# Mutations in a minibinder against a Lachnospiraceae HPr protein

The target is an HPr family phosphocarrier protein from Lachnospiraceae.

Target sequence: MKKESIEILAPEGLHARPAGVIVKEAAKFASEIKLAKGAKEVNAKKLISVLSLGAKKGEVVVLTVEGADEDAAFDKIKTLILEAE

Starting binder sequence: SIVDELIEKARKSTYKKVKKVFPLLDKKMIKKILKKVVKKAKKKVKKKLKKSKKPLKKEKIKEIVEEEFEDVLADHVLEFEEKERKVRKKLNQ

However plausible, the structures and binding effects described here are computed, not measured.

## L to R at position 78, E to R at position 81

With two new arginines in binder helix 3, the mutant ranks far lower than its parent, the starting design. The parent's L78 rests against target A16 and R17, while its E81 hydrogen-bonds to target H15 and the A16 backbone. The mutant cannot be placed reliably; repulsion from target R17 may contribute.

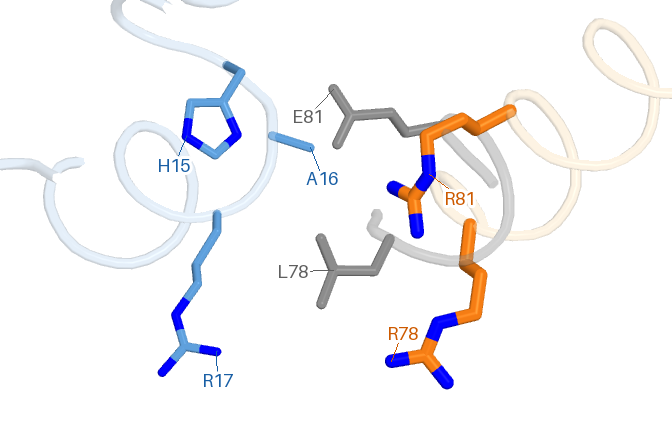
Binder R78 and R81 near target H15, A16 and R17, with old side chains gray, new ones orange and target residues blue. Throughout, dashed lines are the polar contacts of just the one model drawn; the discussion ignores those that don't recur across predictions.

## E to L at position 70, L to I at position 78

Introducing L70 and I78 into helix 3 leaves the ranking about level. Binder E70 touches target K46 and hydrogen-bonds to the L47 backbone; leucine instead meets target V23 and K24, perhaps compensating for the lost bond. Binder I78 retains contact with target A16 but not R17.

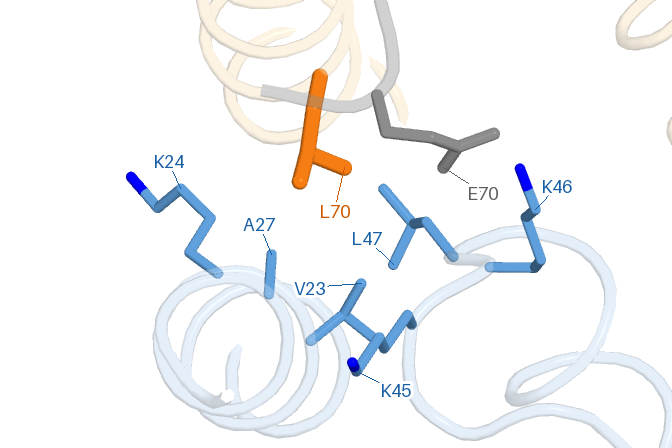
Binder L70 near target V23, K24, K46 and L47.

## L to M at position 91

Methionine at 91 makes no appreciable difference to the ranking. Neither side chain engages the target consistently from this end of helix 3.

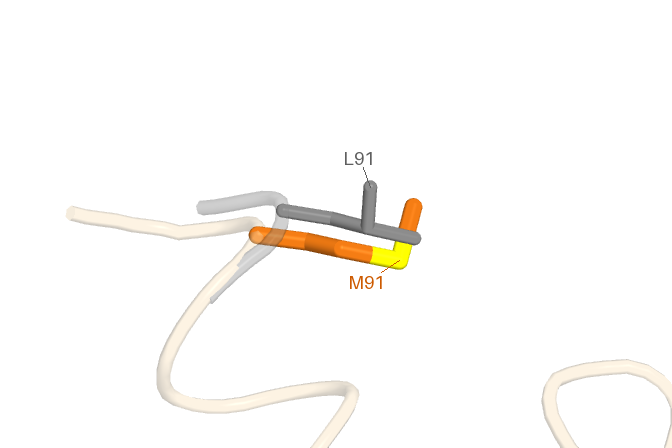
Binder M91, with no target residue nearby.

## D to S at position 75

The S75 mutant is predicted to bind worse. In helix 3, binder D75 forms a salt bridge with target K24, which the short, neutral serine only grazes. Binder A74 also loses contact with that lysine, suggesting that the charge pair steadies neighbouring packing.

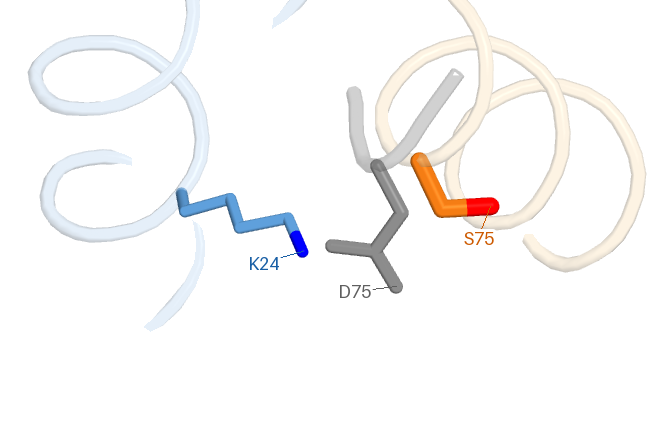
Binder S75 beside target K24.

## E to A at position 70

Alanine at 70 ranks far lower, and no dependable bound arrangement emerges. A methyl group presumably cannot replace glutamate against target K46 and L47. Since leucine is tolerated alongside binder I78, side-chain reach seems to matter more than charge.

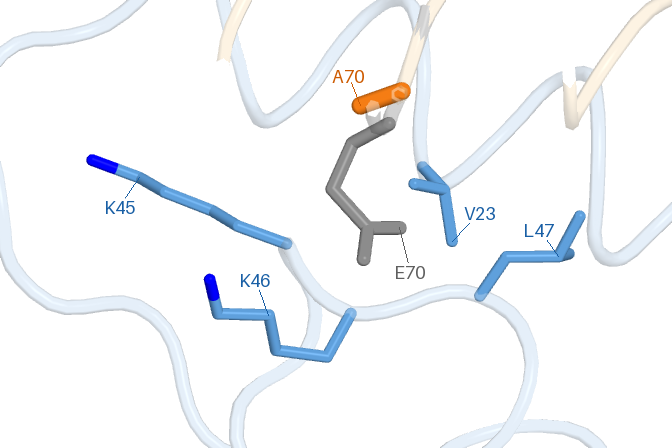
Binder A70 near target V23, K45, K46 and L47.

## V to R at position 18

Placing arginine at 18, in helix 1, lowers the ranking. Binder V18 lies against target I48, whereas arginine finds no lasting partner, probably because its charge suits this nonpolar surface poorly. Binder T14 and F22 take up contact with target I48, but helix 3 loses contacts with target H15 and A16.

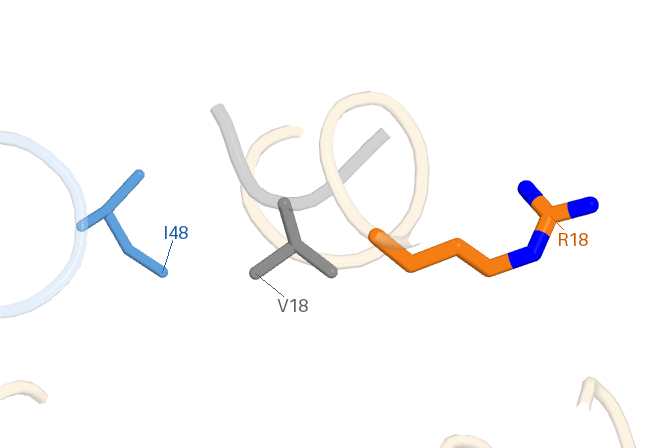
Binder R18 near target I48.

## L to F at position 78

The F78 mutant ranks about the same as the parent. Its ring only brushes target A16 and R17, where leucine packs, so a close fit here appears dispensable.

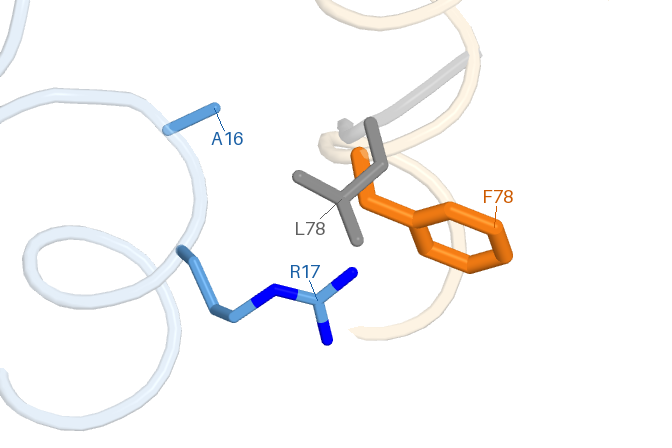
Binder F78 beside target A16 and R17.

## E to K at position 63, E to M at position 84

Together, K63 and M84 rank far higher, and this mutant becomes the parent. Neither helix 3 position contacts the target consistently, before or after. Elsewhere, binder K17 gains packing and a hydrogen bond with target S49, and binder L78 reaches target G20. Binder V77 and L78 lose target A16, and binder E81 loses its hydrogen bond to target H15. These shifts suggest an indirect effect, but neither explain the gain clearly nor single out one mutation.

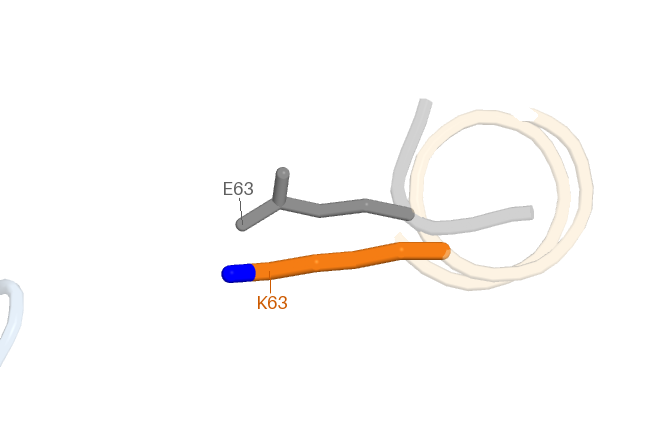
Binder K63, with no target residue nearby.

## E to Q at position 70

Predicted binding is essentially unchanged with glutamine at 70. The amide preserves both the contact with target K46 and the hydrogen bond to the L47 backbone, again suggesting that negative charge is optional here.

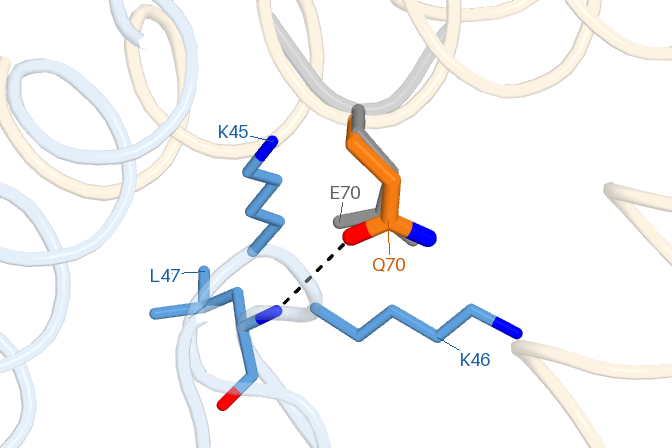
Binder Q70 beside target K45, K46 and L47.

## V to I at position 77, R to D at position 85

Combining I77 and D85 in helix 3 gives much worse predicted binding. Isoleucine keeps valine's contact with target L47, and aspartate turns a like-charge approach to target R17 into a salt bridge. Despite that attractive chemistry, binder K17 loses target S49, and binder E70 loses its bond to the target L47 backbone. These losses may outweigh the gains, though either mutation could be responsible.

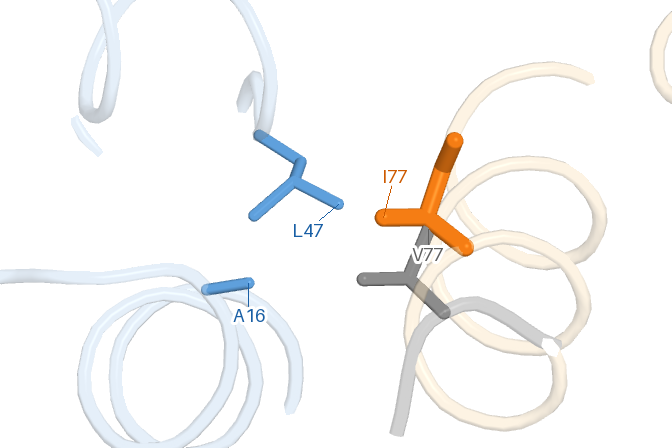
Binder I77 near target A16 and L47.

## V to A at position 21

Shortening residue 21 to alanine yields a lower-ranking mutant. This helix 1 position still touches target S52, but binder K17 loses its packing and hydrogen bond with target S49. Valine's bulk may help position the helix.

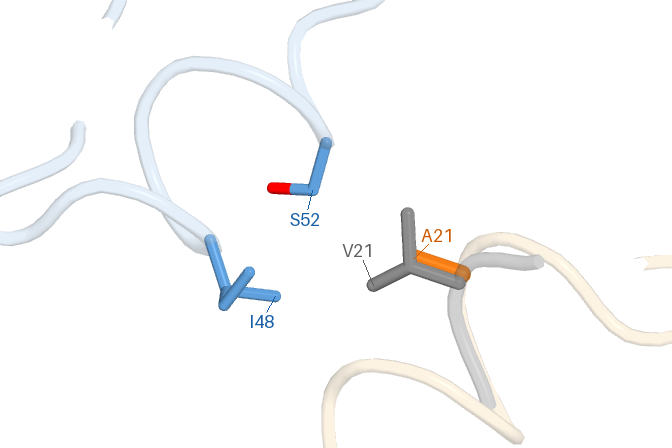
Binder A21 near target I48 and S52.

## A to V at position 74

The V74 mutant is predicted to bind better and becomes the parent, retaining K63 and M84. From helix 3, alanine touches only target K24, whereas valine reaches target G20, V23, K24 and L47. Its two extra methyl groups probably fill space that alanine leaves empty.

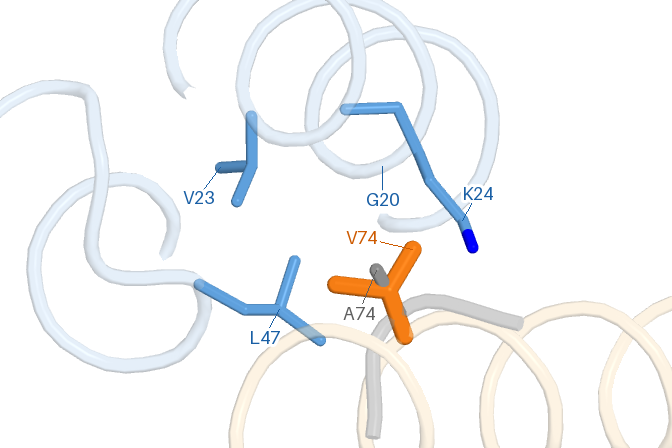
Binder V74 among target G20, V23, K24 and L47.

## L to M at position 73, E to Q at position 81

With M73 and Q81 in helix 3, the ranking falls steeply. Binder L73 only skims target L47 and I48, while methionine settles against I48. Binder Q81 keeps glutamate's contact with target A16 and adds hydrogen bonds to target H15 and the R17 backbone. These added contacts do not explain the decline; losing negative charge near target R17 is one possibility.

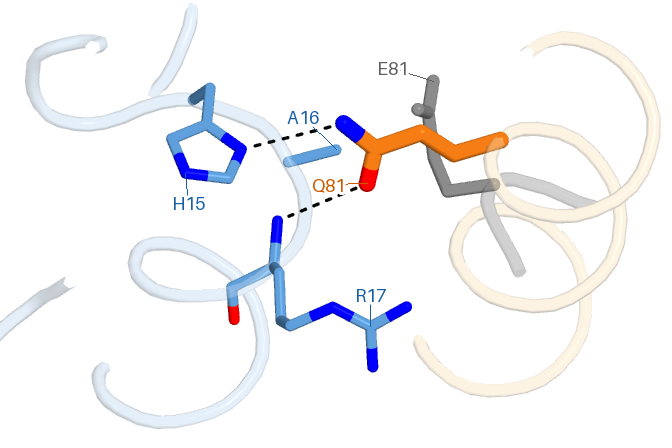
Binder Q81 beside target H15, A16 and R17.

## V to I at position 18, V to W at position 77

The mutant carrying I18 and W77 ranks higher, and both mutations pass into the parent. Binder I18 maintains contact with target I48, while binder W77 spans target L47, I48 and L51, where valine reaches only L47. Binder F22 also gains target I48, and binder L78 trades target G20 for A16. Broader hydrophobic coverage plausibly helps, although tryptophan's contribution cannot be separated from isoleucine's.

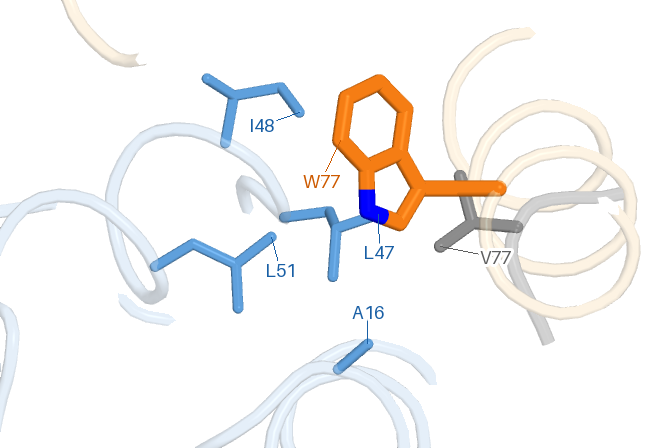
Binder W77 near target A16, L47, I48 and L51.

## S to E at position 13, L to M at position 91

Adding E13 in helix 1 and M91 in helix 3 scarcely alters the ranking. Neither position has a regular target partner, before or after. A salt bridge between binder E82 and target R17 disappears without evident cost.

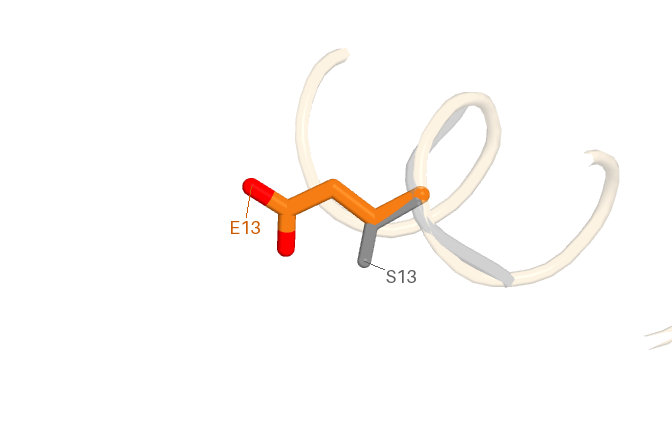
Binder E13, with no target residue nearby.

## D to T at position 71, E to V at position 81

Substituting T71 and V81 in helix 3 makes predicted binding far worse. Threonine forfeits aspartate's salt bridge to target K24. Valine touches target R17 as well as A16, but cannot complement the arginine's charge. Binder F22 and W77 also lose target I48, and binder K17 its hydrogen bond to target S49. Removing either acid, or both, may unsettle the interface.

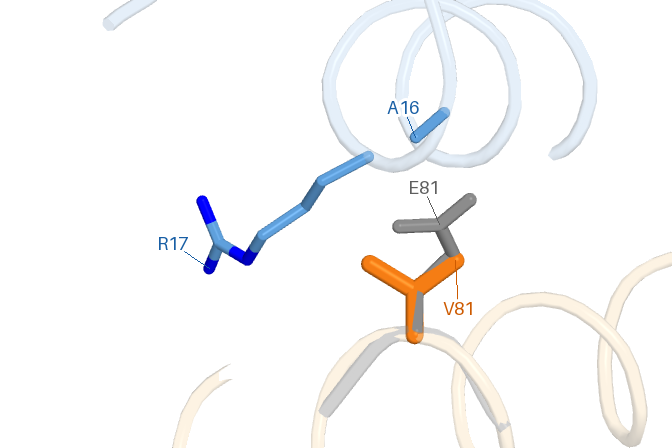
Binder V81 near target A16 and R17, with the old binder overlaid on the new pose.

## F to N at position 80, L to M at position 91

The mutant with N80 and M91 ranks roughly level with the parent. Both helix 3 positions lack persistent target contacts in either design, which may explain why an aromatic ring can give way to a polar amide.

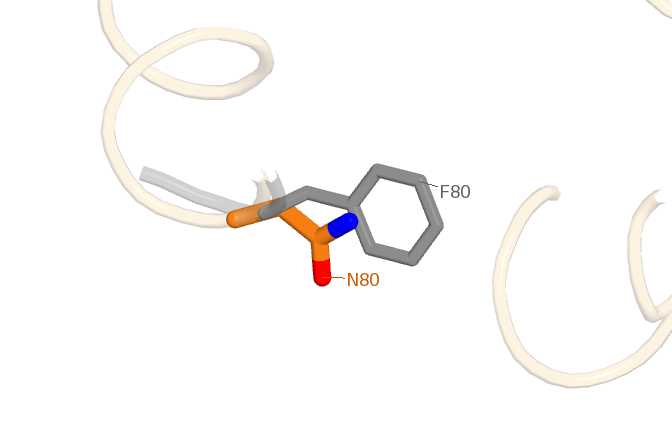
Binder N80, with no target residue nearby.

## K to F at position 90

Phenylalanine at 90 leaves predicted binding much as it is. Like the lysine it replaces, it makes no sustained target contact from the end of helix 3.

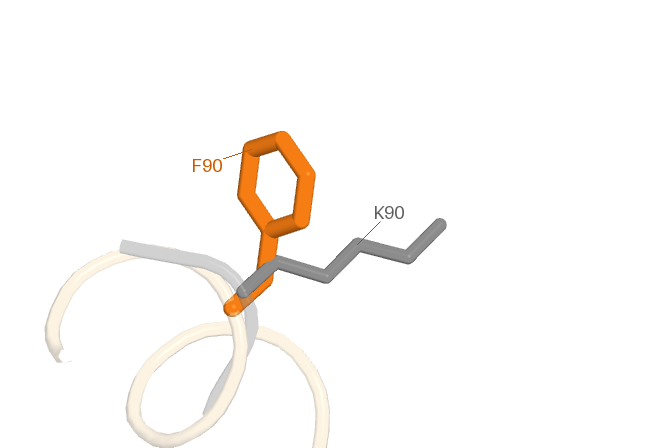
Binder F90, with no target residue nearby.

## D to N at position 71, L to M at position 91

Pairing N71 with M91 lowers the ranking. Asparagine resembles aspartate in size but is neutral, and the salt bridge to target K24 fades to a glancing contact. Binder E82 also loses its bridge to target R17, a loss tolerated earlier. Because binder M91 still has no partner and changes little in earlier mutants, the missing charge at 71 is the likelier cause.

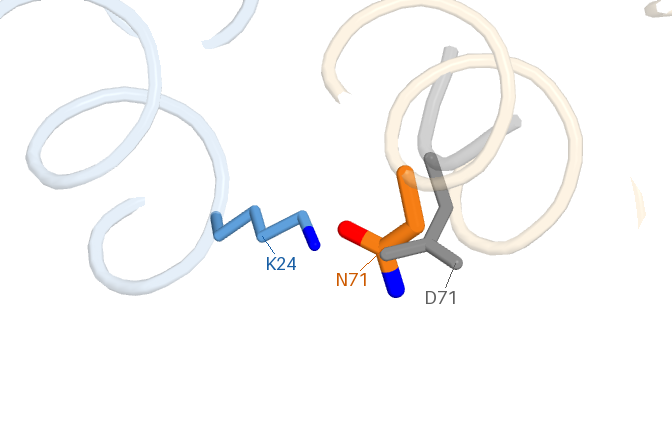
Binder N71 beside target K24.

## The resulting design and what the predictions favor

The best design carries V to I at position 18, E to K at position 63, A to V at position 74, V to W at position 77 and E to M at position 84. It ranks far higher than the start, with a confidently predicted interface.

Final binder sequence: SIVDELIEKARKSTYKKIKKVFPLLDKKMIKKILKKVVKKAKKKVKKKLKKSKKPLKKEKIKKIVEEEFEDVLVDHWLEFEEKMRKVRKKLNQ

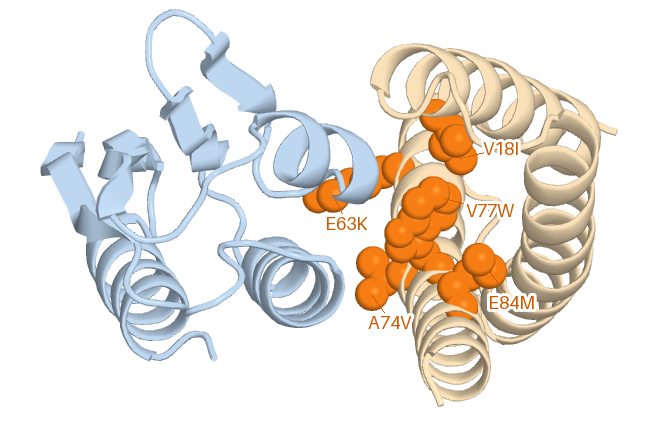
The final complex, with the target pale blue, the binder pale orange and side chains that differ from the start as orange spheres.

The predictions favor hydrophobic coverage of target L47, I48 and L51, shared among binder I18, V21, F22 and W77, with binder V74 fitting against target G20, V23, K24 and L47. Around this patch, they favor acids facing the target's basic residues, particularly binder D71 and D75 at target K24. Binder E81, near target A16 and R17, also seems worth keeping: every mutant replacing it ranks far lower, although each carries a second mutation.

Binder position 70 appears to need a side chain longer than alanine, charged or not, while position 78 accepts several bulky hydrophobic residues. The hydrogen bond from binder K17 to target S49 tends to accompany better predicted binding, and binder K63 and M84 are favored as a pair for reasons that remain unclear. The predictions argue against arginine at binder position 18 or jointly at 78 and 81, against shrinking 21 or 70 to alanine, and against neutralizing the acids that face target K24.